Mutational analysis of an antibody Fv modelled against a molybdopterin synthase sulfur carrier subunit

Target sequence: MIVHVRLHTTLRKETPQGVIDRLDLELEPGATVAEVLARLEIRPRGGSVLMAVNGKLVKGDHGLDDGDELRLVPSVSGG

Starting Fv sequence: VH: EVQLVQSGAEVKKPGSSVKVSCKASGGSISDFSVNWVRQAPGQGLEWMGGIDPYYNIANYAQKFQGRVTITADESTSTAYMELSSLRSEDTAVYFCARLNEELGFALDIWGQGTMVTVSS VL: QSVLTQPPSASGTPGLRVTISCSGSSSRTENMSMNWYQHLPGTAPKLLIHSNSERPSGVPDRFSGSKSGTSASLAISGLQSEDEADYYCAALDIIRNRVVFGGGTKLTVL

Predicted structure:
């Protein structure tokens, strides 16, 4: 299945070809948001990442479907 | 500095399994994904799969799907690769390596390698 | 069928320049960050170039990398006898979640 990932602010990837702020990833059926985070090497610690699937906030264990749009936004924390 | 130290050489019979360990020192394996690469005699480097220990999520090269299992134990900072149904073609040196996203997703730190010999 | 194709061998003369090519087999290799590894038999591979052209700390500046479209190149200037090794181009295909290696190039220094 294909998931459309959008990366915001500091989660965007700088490459020699430019800044990557979106990716279409191939995933196995039943894949979760955590699998996308793992593939992108995003490991939140004290700071967090907000995750939205089709405009709805979710957690890492949320199952993905073909054609879903996943937005990843770093949490602005006072911490 | 992170170092990866692998288990020692093994001699195995066809049809058996081997489990190679890869221990991180100077850091936690929860901070990076661990990938497994082998080289058979006279052959090139071949990626087998990897694991993200933070999420406990593994992925495998299609060639090894169903025969390879990659796991991690965060408490010992150790990753494992188990290859089953061994054949003579599996004779190779097996490496673990750290994938570093900041370095273009390169494998920047490698274990010393583990020789696995499959013979009758 | 490697996605990344390298010549199986190359040779160079001490003090001169040699270039090792790495060609992608499809348009999707155009967007990959290319890495290069030096591998001396009996040792672990060593990261030589990352992100198409960047040298990690401790790699001499006589090693350089470049990439244009689906084609990448490793160049070694001031060739030395210790540069005799196997060289691999490689990349992470993040879309398909796999590490891809070229077939390797055995460099002989004559």
């Amino acid at each position: 299945m294909i998931v459309h990932v959008r990366l915001h602010t500091t989660l965007r990837k700088e490459t020699p070809q430019g800044v990557i702020d979106r990716l279409d990833l191939e995933l196995e059926p039943g894949a979760t948001v955590a699998e996308v985070l793992a593939r992108l090497e995003i490991r939140p610690r004290g700071g967090s990442v907000l995750m939205a699937v089709n405009g709805k906030l979710v957690k890492g264990d949320h199952g993905l479907d073909d054609g879903d749009e996943l937005r990843l936004v770093p949490s602005v924390s006072g911490g | 500095e992170v170092q990866l130290v692998q288990s020692g050489a093994e001699v195995k019979k066809p049809g058996s399994s081997v489990k190679v360990s890869c221990k991180a020192s100077g850091g936690s394996i929860s901070d990076f994904s661990v990938n497994w690469v082998r080289q058979a005699p006279g052959q090139g480097l071949e990626w087998m799969g990897g694991i993200d220990p933070y999420y406990n999520i593994a992925n495998y090269a299609q060639k090894f799907q169903g025969r390879v299992t990659i796991t991690a134990d965060e408490s010992t900072s150790t990753a494992y690769m188990e290859l089953s149904s061994l054949r003579s073609e599996d004779t190779a040196v097996y490496f673990c390596a750290r994938l570093n996203e900041e370095l273009g997703f390169a494998l920047d730190i490698w274990g010393q390698g583990t020789m696995v010999t499959v013979s009758s | 069928q490697s996605v990344l194709t390298q010549p199986p061998s190359a040779s160079g003369t001490p003090g001169l320049r040699v270039t090792i090519s790495c060609s992608g087999s499809s348009s999707r290799t155009e967007n990959m960050s290319m890495n290069w590894y030096q591998h001396l038999p009996g040792t672990a591979p060593k990261l030589l170039i990352h992100s198409n052209s960047e040298r990690p700390s401790g790699v001499p500046d006589r090693f350089s990398g470049s990439k244009s479209g689906t084609s990448a190149s490793l160049a070694i200037s001031g060739l030395q006898s210790e540069d005799e090794a196997d060289y691999y181009c490689a990349a992470l295909d993040i879309i398909r979640n796999r590490v891809v290696f070229g077939g390797g190039t055995k460099l002989t220094v004559l």

The target was the molybdopterin synthase sulfur carrier subunit of an unclassified Chloroflexota bacterium. The site comprised a helix (A34 to L40), the loop following it, a strand containing E26, and a loop containing K13 and P16. Fv residues carry the prefix HC (heavy chain) or LC (light chain) and are numbered sequentially along each chain; unprefixed residues belong to the target. All structures and binding changes came from a structure prediction model's assessment of each variant, and none was measured.

In the starting model, HC CDR2 lay against the helix and the following loop, HC CDR3 contacted E41 and K13, and LC CDR3 reached E26, R39 and L40. Each design was made from, and compared with, the best design up to that point, termed the incumbent.

The first design, HC E101D, left predicted binding essentially unchanged. In CDR3, HC E101 had formed a salt bridge with K13 and rested against E41. Aspartate, shorter by a methylene group, still touched E41 but lost the salt bridge and placed its negative charge near that of E41. Elsewhere, the HC S30 backbone gained a hydrogen bond to R45 and HC Y54 met P44, which may have offset the loss. The starting design remained the incumbent.

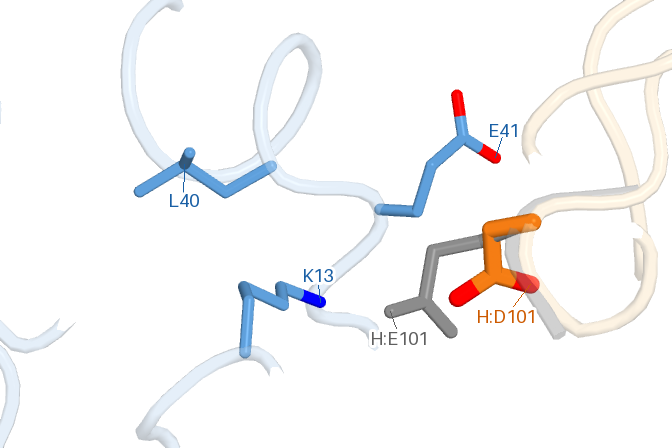
HC E101D with target K13, L40 and E41, showing the old side chain in gray, the new one in orange and the target residues in blue. In every panel, a dashed line is a polar contact in that particular model; the text follows the consensus of the predictions, so the two can differ.

LC I95Y greatly reduced predicted binding. This CDR3 isoleucine had lain against E26, while its main chain hydrogen-bonded to the E26 backbone and to R39. The model could not place the tyrosine variant with confidence, so its contacts could not be assessed. Backbone pairing with a strand requires a close approach, which a bulky aromatic ring may have prevented. The mutation was discarded.

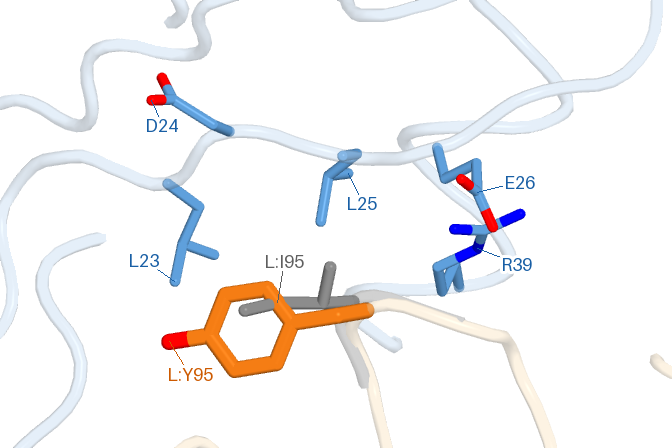
LC I95Y with target L23, D24, L25, E26 and R39.

With HC D52S, predicted binding improved greatly. The CDR2 aspartate had contacted A38 and formed a salt bridge with R43, but it also sat close to the like-charged E41. Serine only grazed A38 and had neither charge interaction. Nearby, HC Y54 exchanged its hydrogen bond to the P44 backbone for packing against that residue. The result suggested that holding a carboxylate beside E41 had cost more than the salt bridge returned. This design became the incumbent.

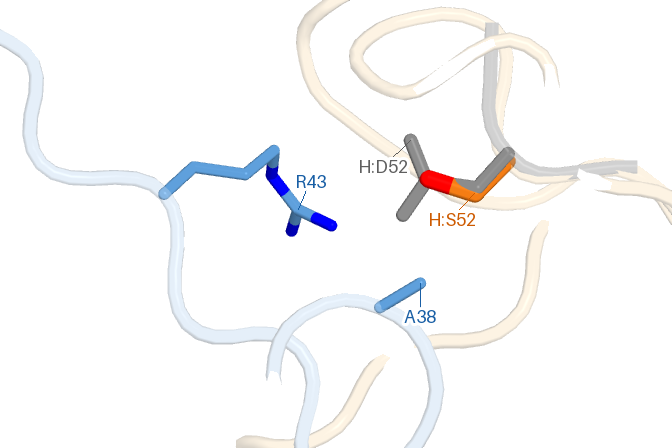
HC D52S with target A38 and R43.

LC N31Q made no appreciable difference to predicted binding. Asparagine at this CDR1 position had only brushed Q17, and glutamine, which carries the same amide on a longer side chain, did likewise. The neighboring LC M32 gained a backbone hydrogen bond to Q17 without evident benefit, and the incumbent was retained.

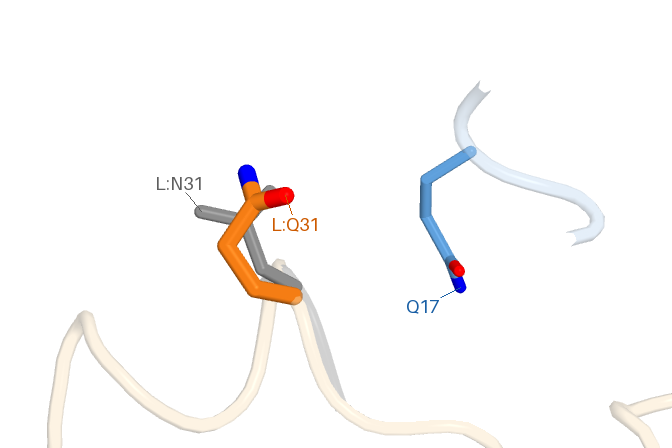
LC N31Q with target Q17.

LC N97K caused a large reduction in predicted binding. Both the original asparagine and the lysine lay against R39, but the variant lost the hydrogen bond between the LC I94 backbone and R39. A long, positively charged side chain could have crowded or repelled the arginine, disturbing its fit against CDR3. The mutation was not kept.

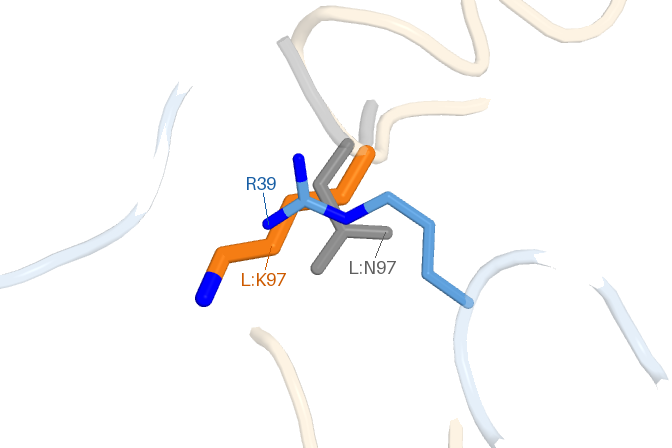
LC N97K with target R39.

For HC L99K+LC N31Q, predicted binding was about the same as for the incumbent. In CDR3, HC L99 had packed against E41; lysine preserved that contact and added a salt bridge to it. LC Q31 made no consistent contact, while HC S52 settled against A38 and HC F105 against L40. As LC N31Q alone had been neutral, the new ion pair appeared to offer little, perhaps because it barely repaid the cost of removing water from the charges. Neither mutation was adopted.

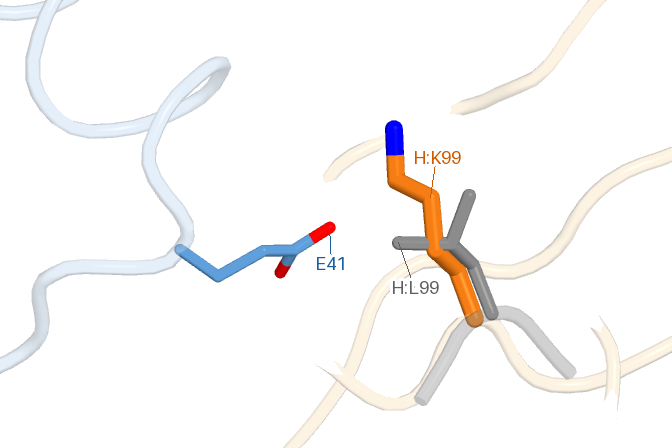
HC L99K with target E41.

LC S51A also left predicted binding unchanged. The CDR2 serine had been in marginal contact with P16, and alanine packed against it more fully. Although a methyl group suits the nonpolar proline ring, the gain was apparently too small to matter, and the incumbent stood.

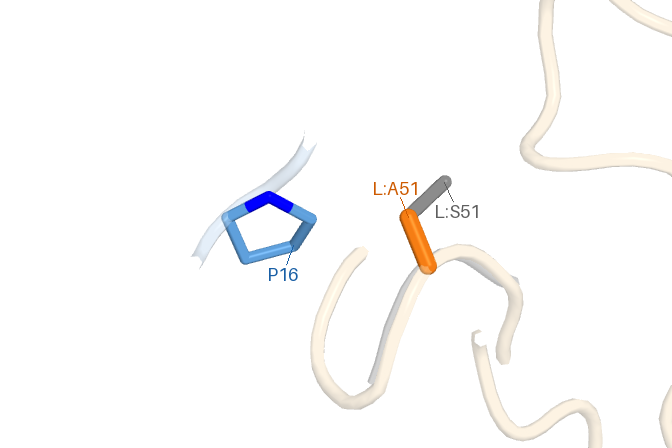
LC S51A with target P16.

LC M32R reduced predicted binding. Methionine at this CDR1 position had lightly touched Q17, whereas arginine had no steady contact with the target. So small a change in contacts did not readily explain the result, although an unpartnered charge may have been unfavorable at the edge of the interface. Methionine was retained.

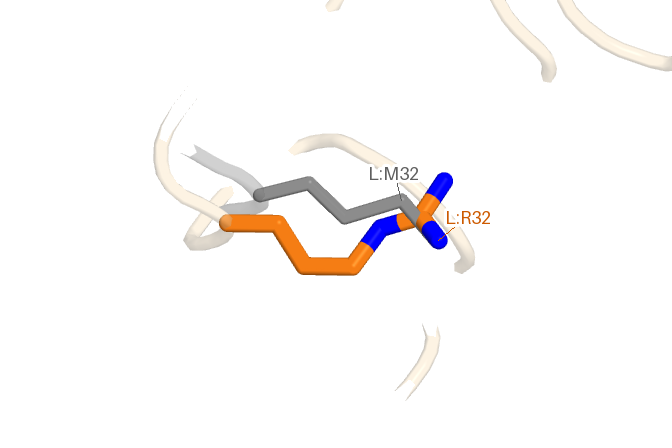
LC M32R, with no target residue close enough to be drawn.

The design HC F32T+HC L99I likewise showed reduced predicted binding. In CDR1, HC F32 had grazed R43, and the smaller threonine grazed both R43 and E41. Isoleucine at HC 99 lay against E41 as leucine had, while LC I94 lost its contact with L40. Removing an aromatic ring or introducing a β-branched residue could have shifted the loops, but neither mutation was examined alone, so the cause remained unassigned. Both were discarded.

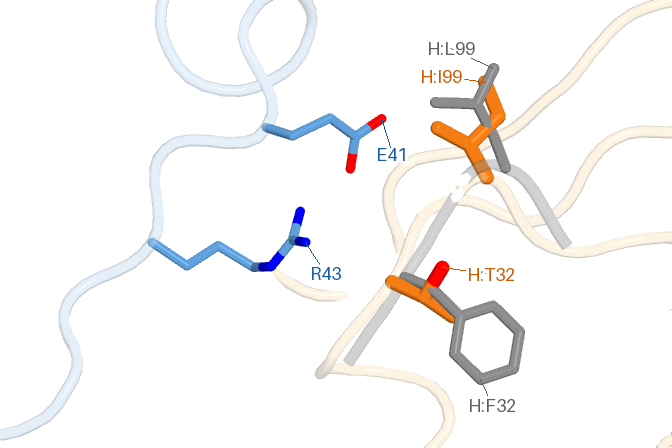
HC L99I+HC F32T with target E41 and R43.

LC N97G improved predicted binding. The asparagine had pressed against R39, which glycine scarcely reached. In the other chain, HC Y54 regained its hydrogen bond to the P44 backbone and HC Y55 packed against I42. Taken with the lysine result, this suggested that a side chain here was more hindrance than help, and that extra room or backbone flexibility let the Fv seat better. The design became the new incumbent, carrying HC D52S+LC N97G.

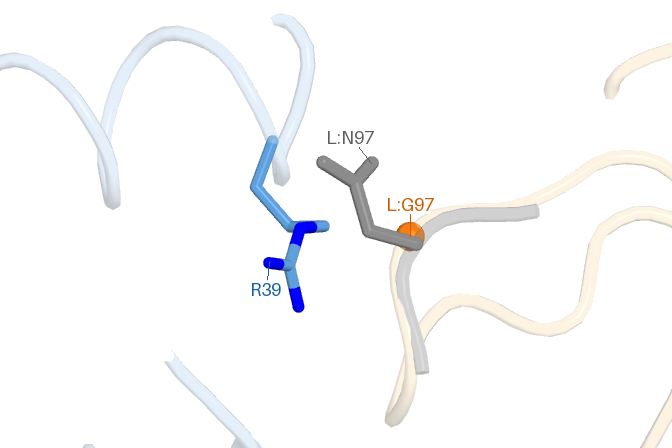
LC N97G with target R39.

Predicted binding improved again with LC N31Q+LC S33G. LC N31 had only brushed Q17, but glutamine now lay against I20. LC S33 had skimmed T15, P16 and Q17, whereas glycine skimmed only P16. In addition, LC M32 came to rest on T15, and HC D31 gained packing and a backbone hydrogen bond with R45. Removing the serine side chain may have allowed LC CDR1 to fit the target loop more closely. LC N31Q had been neutral in an earlier background, but LC S33G was never examined alone, so the benefit could be assigned only to the pair. Both were carried into the incumbent.

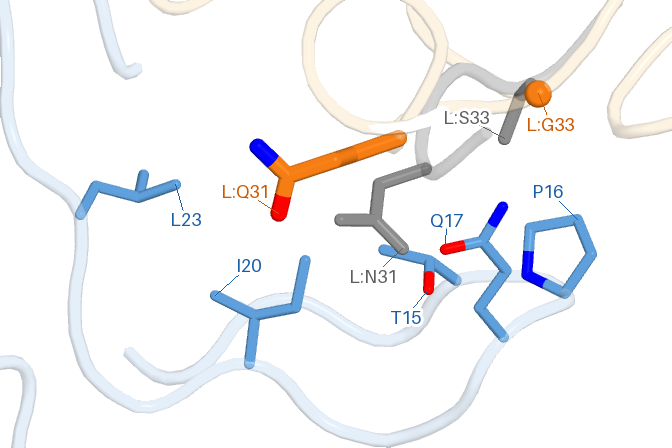
LC N31Q+LC S33G with target T15, P16, Q17, I20 and L23.

LC G97D sharply reduced predicted binding. Glycine had made only slight contact with R39, and no reliable pose was obtained with aspartate. An acidic residue might have been expected to pair with the arginine, yet both charges had now fared badly here, so repulsion from R39 could not be the whole explanation. The series was more consistent with a confined position that tolerated neutral asparagine, preferred glycine and accommodated charge poorly. Glycine was kept.

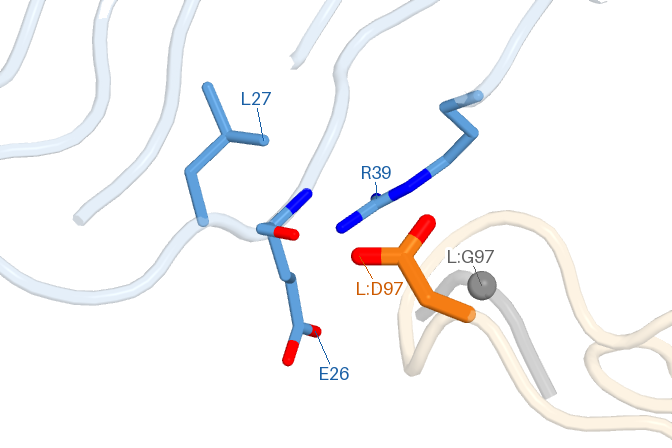
LC G97D, overlaid on the incumbent's pose, with target E26, L27 and R39.

A large reduction in predicted binding followed HC Y55Q. This CDR2 tyrosine had packed against L37 and A38 in the helix and hydrogen-bonded to the I42 backbone. The glutamine variant yielded no trustworthy model of the complex. Glutamine can form hydrogen bonds but lacks the broad, rigid ring, so it probably could not both cover the nonpolar patch and reach the backbone. The incumbent was retained.

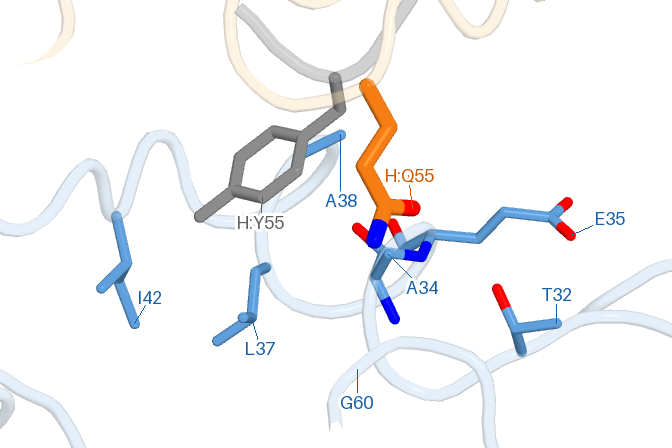
HC Y55Q, overlaid on the incumbent's pose, with target T32, A34, E35, L37, A38, I42 and G60.

HC D31E+LC I95V left predicted binding effectively unchanged. In CDR1, HC D31 had made backbone hydrogen bonds to R43 and R45, along with packing and a salt bridge to R45; glutamate kept only the bond to R43. Valine at LC 95 reproduced the contacts of isoleucine with E26 and R39. Unless the mutations offset one another, the R45 contacts contributed little, and a smaller β-branched residue sufficed where tyrosine had not. Neither mutation was carried forward.

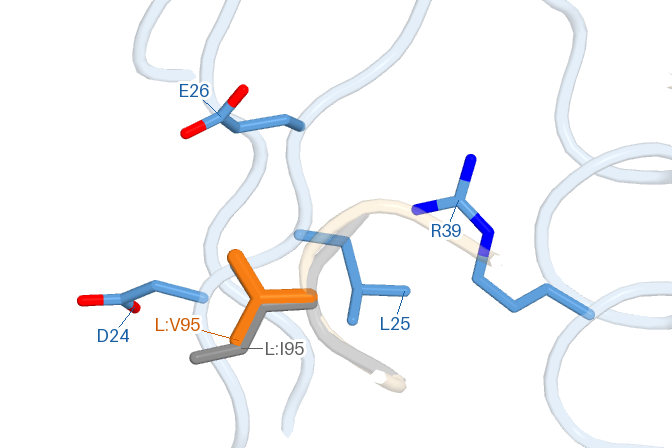
LC I95V with target D24, L25, E26 and R39.

With LC S27H, predicted binding was again unchanged. The CDR1 serine had no persistent target contact, and the larger histidine just reached Q17. HC D31 lost its packing and backbone hydrogen bond with R45, a further indication that these contacts were dispensable. The incumbent was not replaced.

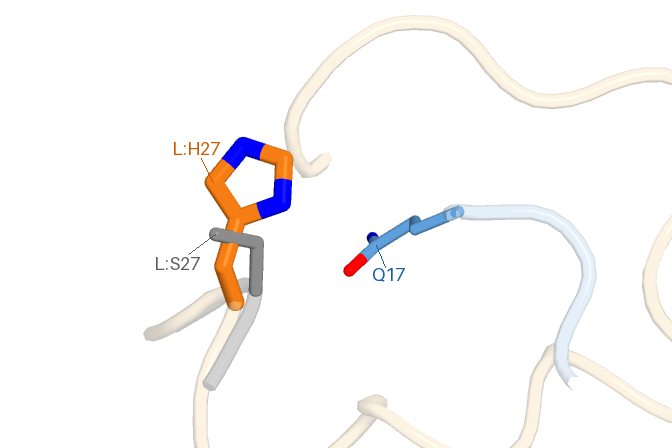
LC S27H with target Q17.

The best design overall was HC D52S+LC N31Q+LC S33G+LC N97G. Its interface was modelled with confidence, and its predicted binding was greatly improved over that of the starting Fv.

Final Fv sequence: VH: EVQLVQSGAEVKKPGSSVKVSCKASGGSISDFSVNWVRQAPGQGLEWMGGISPYYNIANYAQKFQGRVTITADESTSTAYMELSSLRSEDTAVYFCARLNEELGFALDIWGQGTMVTVSS VL: QSVLTQPPSASGTPGLRVTISCSGSSSRTEQMGMNWYQHLPGTAPKLLIHSNSERPSGVPDRFSGSKSGTSASLAISGLQSEDEADYYCAALDIIRGRVVFGGGTKLTVL

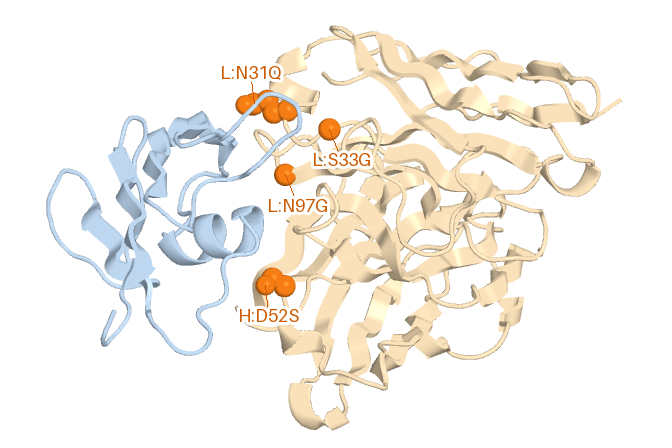
The final complex, with the target in pale blue, the Fv in pale orange and side chains that differ from the start as orange spheres.

Overall, the predictions favored a binder that held the target helix and strand through shape and backbone hydrogen bonds. They favored tyrosine at HC 55, covering L37 and A38 and reaching the I42 backbone, and a compact β-branched residue at LC 95, paired with E26. Around E41, they favored small, neutral serine at HC 52, with HC S33 supplying a hydrogen bond and HC L99 and HC F105 providing packing. Glycine was preferred at LC 97 beside R39, as was LC Q31 together with LC G33 against the loop from T15 to I20. HC Y54, HC I57, LC I94 and the salt bridge from LC R96 to E26 also supported the modelled interface but were not varied.

The predictions disfavored aspartate at HC 52, either charge at LC 97, an aromatic ring in the form of tyrosine at LC 95, glutamine at HC 55, arginine at LC 32 and the combination HC F32T+HC L99I. Salt bridges to K13, E41 and R45 came or went with little predicted effect, so relieving like-charge contacts and crowding appeared more useful on this surface than adding ion pairs.